Recognition of a Paenibacillus Cof hydrolase by a nanobody

Target, a Cof-type hydrolase of haloacid dehalogenase subfamily IIB: MKYKLIALDVDGTLLNDDHSLSPENKKTVAEVTRQGARVVLCTGRNPKNAIPIMQEMGLTGYVLADNGAVTVRVEDQEVIHQYPMDGRGLDPYIEYCRHRDIHFDVNTAFELYVDNVAHLTKEAHFMYEHLQLVPASLPAWGEFREPIVKFTVFSSAEMMDEAEREWSTWIQSFNIQRSGEFFIDLMHPEASKGNALKQLAKQLGIRQQDVLSIGNYYNDISMLSFAGLGIAMDNSPVEVKAAADAITGTNNENGVSEALIKYCLS

Starting binder, a 118-residue nanobody: QWQLVESGGGLVQAGGSLRLSCTASGFSISNLALGWYRQTAGNEREWVAFINSGLKTIYADSVKGRFTISRDNAKNTVYLQMNSLKPEDTAVYYCAAIDWYRGGPTHWGQGTPVTVSS

In silico complex, binder last:
Amino acid sequence: MKYKLIALDVDGTLLNDDHSLSPENKKTVAEVTRQGARVVLCTGRNPKNAIPIMQEMGLTGYVLADNGAVTVRVEDQEVIHQYPMDGRGLDPYIEYCRHRDIHFDVNTAFELYVDNVAHLTKEAHFMYEHLQLVPASLPAWGEFREPIVKFTVFSSAEMMDEAEREWSTWIQSFNIQRSGEFFIDLMHPEASKGNALKQLAKQLGIRQQDVLSIGNYYNDISMLSFAGLGIAMDNSPVEVKAAADAITGTNNENGVSEALIKYCLS
Amino acid sequence: QWQLVESGGGLVQAGGSLRLSCTASGFSISNLALGWYRQTAGNEREWVAFINSGLKTIYADSVKGRFTISRDNAKNTVYLQMNSLKPEDTAVYYCAAIDWYRGGPTHWGQGTPVTVSS
Repeated sequence: MKYKLIALDVDGTLLNDDHSLSPENKKTVAEVTRQGARVVLCTGRNPKNAIPIMQEMGLTGYVLADNGAVTVRVEDQEVIHQYPMDGRGLDPYIEYCRHRDIHFDVNTAFELYVDNVAHLTKEAHFMYEHLQLVPASLPAWGEFREPIVKFTVFSSAEMMDEAEREWSTWIQSFNIQRSGEFFIDLMHPEASKGNALKQLAKQLGIRQQDVLSIGNYYNDISMLSFAGLGIAMDNSPVEVKAAADAITGTNNENGVSEALIKYCLS
Repeated sequence: QWQLVESGGGLVQAGGSLRLSCTASGFSISNLALGWYRQTAGNEREWVAFINSGLKTIYADSVKGRFTISRDNAKNTVYLQMNSLKPEDTAVYYCAAIDWYRGGPTHWGQGTPVTVSS
């Protein structure tokens, strides 16, 4: 097997738009694993939402979760690597959100915190229920037992545009990413899918040229560029396709299976 | 090749009812949250109602008690039953497939106009 480490994005890549894992993708991932490749997920999902997908594929190993901010071993859920944020550095962003009634959450590898669970809006509660996440109220910074890895805000598109514009004028202590029309994520400056994949490849003794990655969105560019072979899904923006070495079919048309057959099994 | 297509809009007198439909093709709605939004001239699109895969629903305060969102996964369709319509409900209505893992609404219909006359 030419490629020894295969990194797969999840949403818009491995999963159909209905969040299902197709039988073809599952079968082909199993075959590359049987032939000795290590398949890992590299995803914006938190570990709680990413690990079940590895389990559905029958795989052990690693997930590079929260856009690379935390790497977790599936078997025992041990944090192998993470990019911790300074909680005090978040205070200006939290004050900005409180002053404007913008929802935010603070994440460790496995726990989710909101400003105050008693004041959670119907929209936020509905979202967390859908994601099967259970928020707690934010403690004082000195009371955290685990490192903070991600800060997320969400509100209307107009409010997110304004926040993005305002925060771009501040001294940059974090990687700030517009992760969607209604969302902004803050992470450690070094946190990215590419950096997490590079760190894992180094830890496993796998050379960059022996890494294959598949993704579909802007947060995937770093891992597509890092990998020896970076493959963009056909449902990717033009800029993401331009950053890749090759293009495969869409996530709804078994594009992951198509790519693995072509580059790993043929 | 995925699509969301709304239907059922039109002109109705105040106090009347309409039922909007939104049918997906090219993907299954079964595991997705779905929503209805509306937009009046010169204003931002606003949410009206959401339904998750477990059939839990939430409504904007302006429509609660008058509108009902529902889904039929076998028909790949989401509905909005609008009762006791008011002139203020006049808008273009959009359905959306919502993927919280990809930042919220990822697929939009083209919209169906609703006009409520006095």

The site had two main parts. A target helix presented Phe126, Met127, Glu129, His130 and Leu131 to the binder's CDR2 and CDR3, while polar target loops bearing Asp11, Asp17, Asp18 and His19 faced CDR1 and CDR3. Numbering is sequential along each chain and follows no antibody scheme. All structures and binding effects described here were computed, not measured.

(1) When p.Arg102Lys was introduced, predicted binding held steady. In CDR3, arginine had rested against target Asp11 and formed a salt bridge with target Asp17. Lysine kept only the first contact, suggesting that the bridge was dispensable, at least while a positive charge remained. The starting sequence stayed the working design.

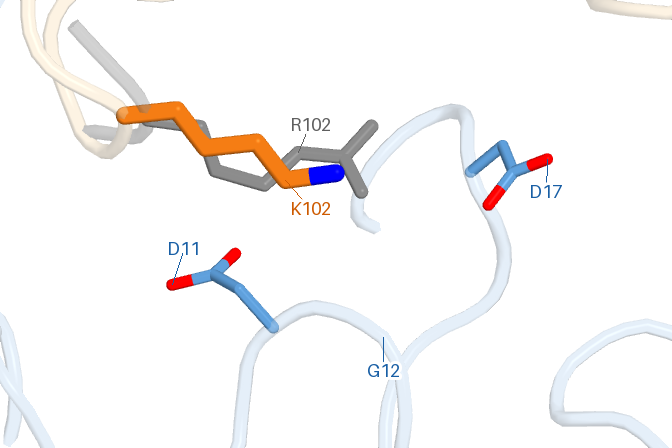
The p.Arg102Lys change beside target Asp11, Gly12 and Asp17, with the old side chain gray, the new one orange and target residues blue. Here and below, any dashes link polar atoms that lie close in one sampled model; the text counts only contacts that most of the models share.

(2) As a result of p.Asn52Lys, much predicted affinity was lost. The CDR2 asparagine had lain against target Phe126, and a long, charged replacement may not have fitted so close to the helix. The mutant could not be placed reliably on the target, leaving that explanation uncertain, and it was discarded.

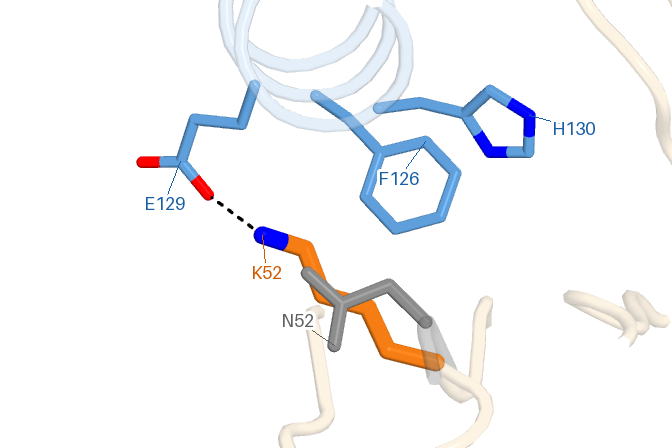
The p.Asn52Lys change with target Phe126, Glu129 and His130.

(3) For p.Lys56Ser, the computed call was far better binding. This CDR2 position exchanged a salt bridge with target Glu129 for backbone and side-chain hydrogen bonds to the same residue. Elsewhere, binder Trp2 reached target Asp18 and Asn252, and binder Phe50 met target Phe182. Binder Glu44 no longer sat near the like charge of target Glu158, although binder Asp61 lost its bridge to target Lys122. The short serine probably allowed a better overall seating. This mutant became the working design.

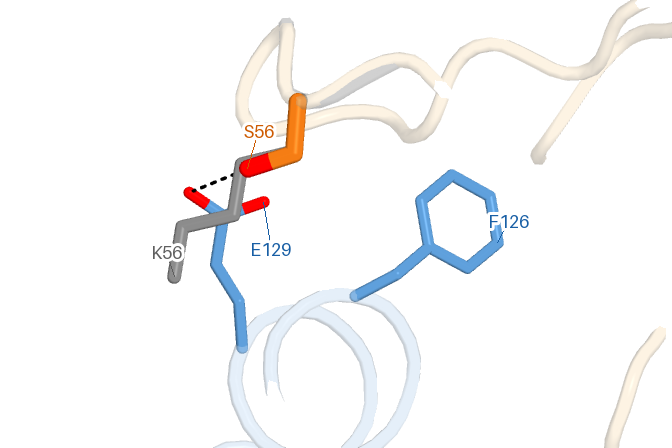
The p.Lys56Ser change with target Phe126 and Glu129, the old binder superimposed on the new pose.

(4) Once the binder took on p.Ala33Tyr, the modelled result was essentially unchanged binding. The CDR1 alanine had only grazed target His130, whereas tyrosine pressed against both it and target Phe126. Binder Trp100 lost those same partners, so one ring apparently just replaced another. The change was not kept.

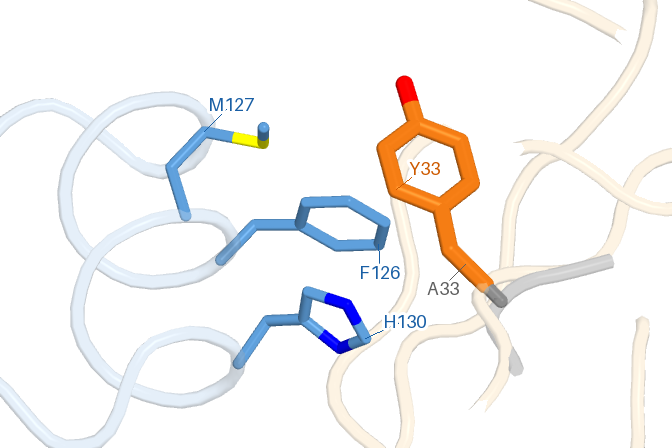
The p.Ala33Tyr change with target Phe126, Met127 and His130.

(5) When it came to p.Thr57Ile + p.Asp99Leu, predicted binding got far worse. Thr57 in CDR2 had scarcely reached target Phe126, while Asp99 in CDR3 had hydrogen-bonded to target His19 despite the nearby like charge of target Asp11. Losing that bond was a plausible cause, but the changes were not separated and the mutant had no dependable bound structure. Both were dropped.

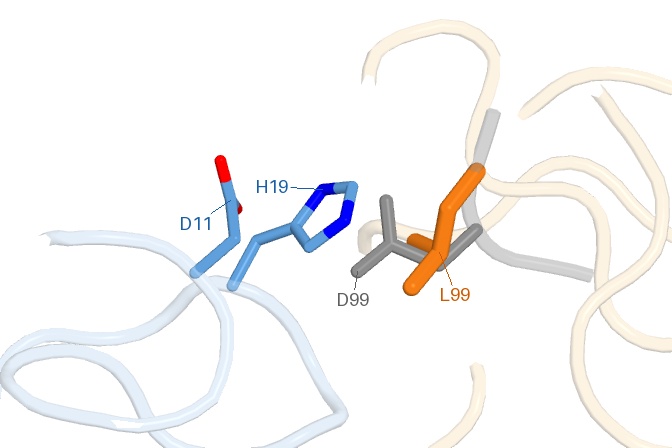
The p.Asp99Leu change with target Asp11 and His19.

(6) The model suggested that p.Tyr101Gln left affinity lower than before. The CDR3 tyrosine had nestled among target Asp11, His19, Arg45, Asn49 and Leu131. Glutamine hydrogen-bonded to Asn49 but gave up Asp11 and His19, implying that a polar bond could not replace the broad surface of the ring. Tyrosine was retained.

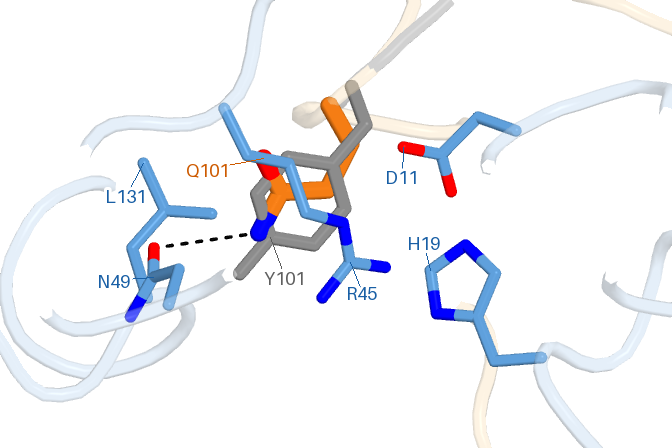
The p.Tyr101Gln change with target Asp11, His19, Arg45, Asn49 and Leu131.

(7) Introducing p.Phe27Leu + p.Trp100Tyr gave tighter predicted binding. In CDR1, leucine settled against target Asp17 and Asp18, where phenylalanine had only brushed the latter. In CDR3, tyrosine preserved contact with target Phe126, Met127, His130 and Phe183, lost Phe182, and added Leu131 and Phe154. Binder Trp2 and Ser53 also gained hydrogen bonds to target Asp17 and His130, respectively. Either smaller side chain may have eased the fit, and both entered the working design.

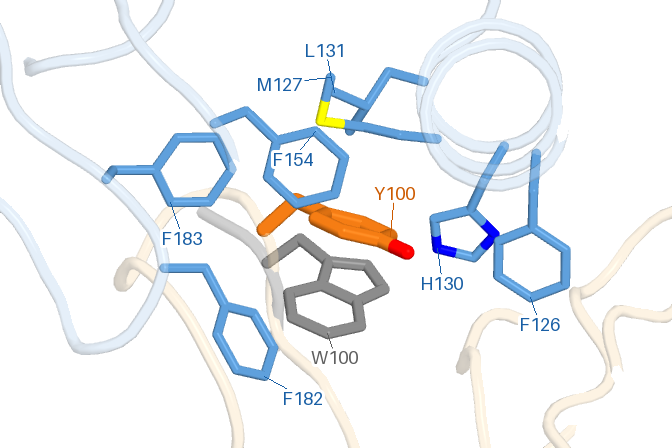
The p.Trp100Tyr change with target Phe126, Met127, His130, Leu131, Phe154, Phe182 and Phe183.

(8) As a result of p.Tyr101Asp + p.His107Lys, both in CDR3, computed affinity fell sharply. Aspartate formed a salt bridge with target Arg45, but lost the ring's contacts with target His19, Asn49 and Leu131 and brought negative charge beside target Asp11. Histidine had hydrogen-bonded to target Asp17, whereas lysine found no lasting partner. Either change could have done the damage, and neither was kept.

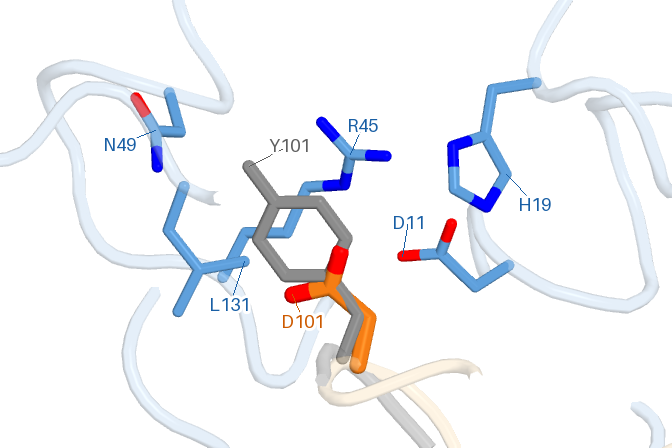
The p.Tyr101Asp change with target Asp11, His19, Arg45, Asn49 and Leu131.

(9) For p.Ile58Leu, the predicted verdict was no real difference. Both CDR2 side chains lay against target Lys122 and Phe126. Leucine added target Glu123, while CDR3 lost contacts with target Phe154, Glu181 and Phe182. The two hydrophobic isomers seemed to serve equally well, and isoleucine stayed.

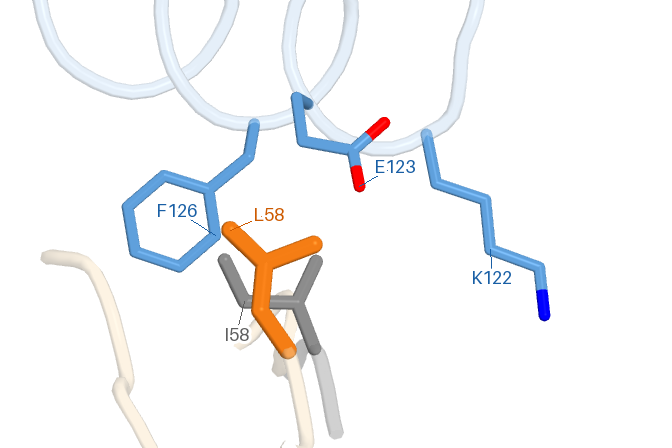
The p.Ile58Leu change with target Lys122, Glu123 and Phe126.

(10) When the binder took on p.Ala33Asn + p.Phe50Ile, the expected result was weaker binding. The CDR1 asparagine replaced alanine's packing against target Phe126 and His130 with a hydrogen bond to His130, and the CDR2 isoleucine still touched Phe126. Nearby, binder Asn52 lost its hydrogen bonds to target Glu129 and the Phe126 backbone, along with its His130 contact. The cost may therefore have been indirect, though it could not be assigned to either change. The pair was set aside.

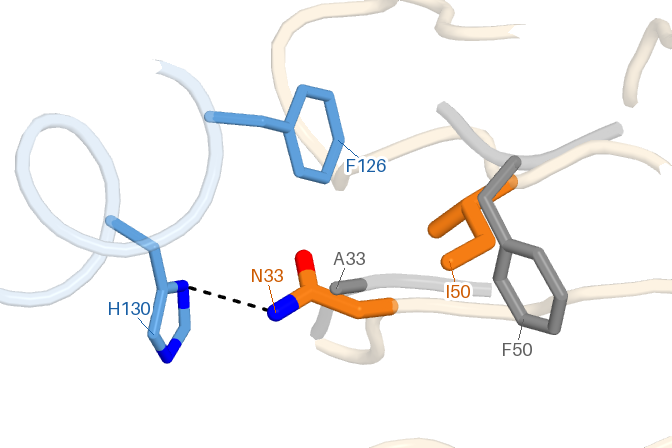
The p.Ala33Asn + p.Phe50Ile changes with target Phe126 and His130.

(11) As for p.Tyr100Leu + p.Gly103Arg, both in CDR3, modelled binding got better. Leucine held on to target Phe126, Met127 and His130 but released Leu131, Phe154 and Phe183. Glycine had made backbone hydrogen bonds with target Glu181 and Phe182. Arginine instead lay along target Phe183, hydrogen-bonded to Ser179 and formed a salt bridge with Asp185, despite approaching target Lys150. This reach into the target's strands plausibly outweighed the lost packing, although neither change was tested alone. Both joined the working design.

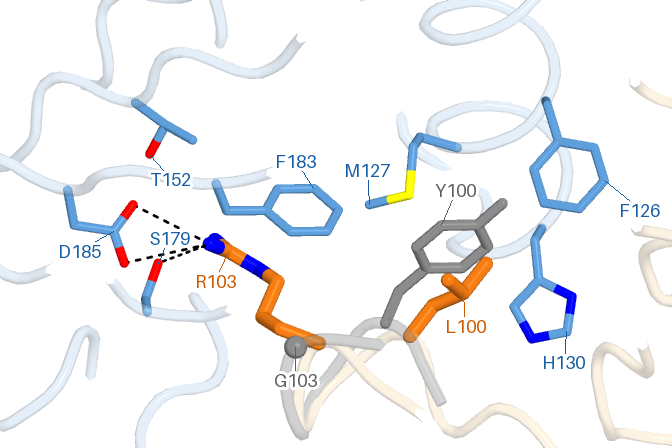
The p.Tyr100Leu + p.Gly103Arg changes with target Phe126, Met127, His130, Ser179, Phe183 and Asp185.

(12) The model indicated that p.Leu100Ser + p.Tyr101Gln left affinity lower. Serine touched target Met127 and Leu131 but no longer covered Phe126 or His130, and glutamine kept only target Asp11 and Arg45. CDR3 had probably surrendered too much packing surface. Because the glutamine had already been unfavorable alone, serine's share was unclear. Neither change was adopted.

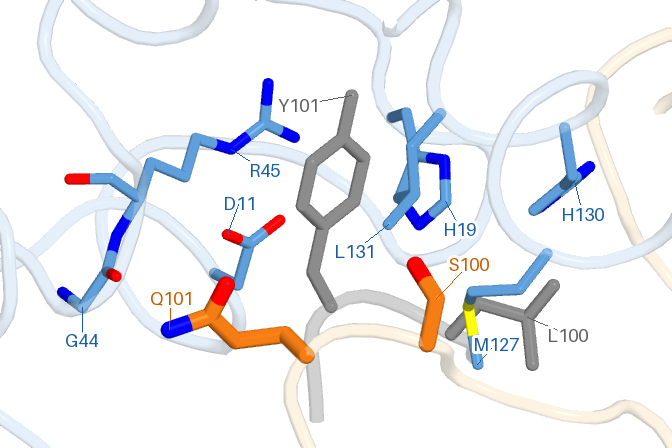
The p.Leu100Ser + p.Tyr101Gln changes with target Asp11, His19, Arg45, Met127, His130 and Leu131.

(13) With p.Asn31Tyr + p.Leu32Ile introduced into CDR1, predicted binding stayed level. Tyrosine, like asparagine, only skimmed target Asp18, His19 and His130, and isoleucine reproduced leucine's contact with Asp18. Binder Asp99 lost its hydrogen bond to target His19 without evident cost, which cautioned against blaming that bond alone for mutant 5. The working design was unaltered.

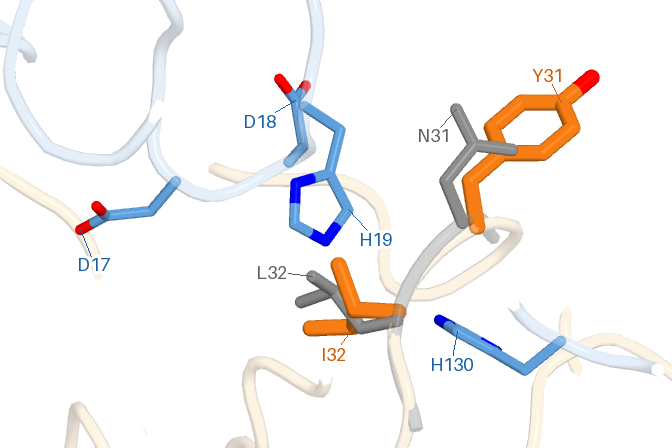
The p.Asn31Tyr + p.Leu32Ile changes with target Asp17, Asp18, His19 and His130.

(14) As a result of p.Leu32Thr, computed affinity was neither gained nor lost. The smaller CDR1 residue traded packing against target Asp18 for glancing contacts, and binder Trp2 lost its hydrogen bond to target Asp17. These interactions apparently contributed little, and leucine was kept.

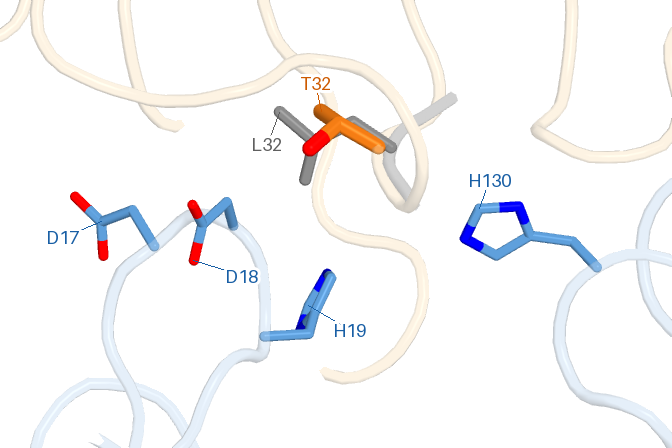
The p.Leu32Thr change with target Asp17, Asp18, His19 and His130.

The best design was mutant 11, which differed from the start by p.Phe27Leu + p.Lys56Ser + p.Trp100Leu + p.Gly103Arg. It was predicted to bind far better than the starting nanobody, through a confidently modelled interface.

Final sequence: QWQLVESGGGLVQAGGSLRLSCTASGLSISNLALGWYRQTAGNEREWVAFINSGLSTIYADSVKGRFTISRDNAKNTVYLQMNSLKPEDTAVYYCAAIDLYRRGPTHWGQGTPVTVSS

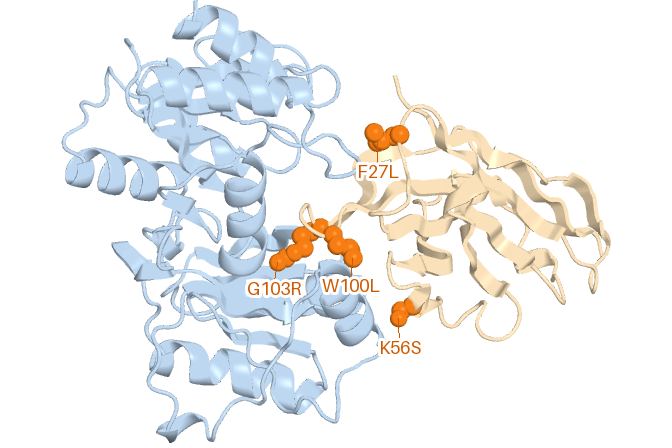
The whole final complex, with the target pale blue, the binder pale orange and side chains that differ from the start as orange spheres.

Against the target helix, the predictions favored compact polar side chains at binder Asn52 and Ser56, bonding to target Glu129, with hydrophobic binder Phe50, Ile58 and Leu100 gathered around target Phe126. In CDR3 they favored the ring of Tyr101 among target His19, Arg45 and Leu131 and, tentatively, keeping Asp99 beside target His19. Binder Arg103, reaching target Asp185, and binder Leu27, against target Asp17 and Asp18, were each favored as part of a pair. Binder positions 31, 32, 58 and 102 tolerated the replacements tried. The predictions argued against lysine at binder position 52 or 56 and against exchanging the ring at 101 for a smaller polar or acidic group, even where a salt bridge or hydrogen bond was on offer.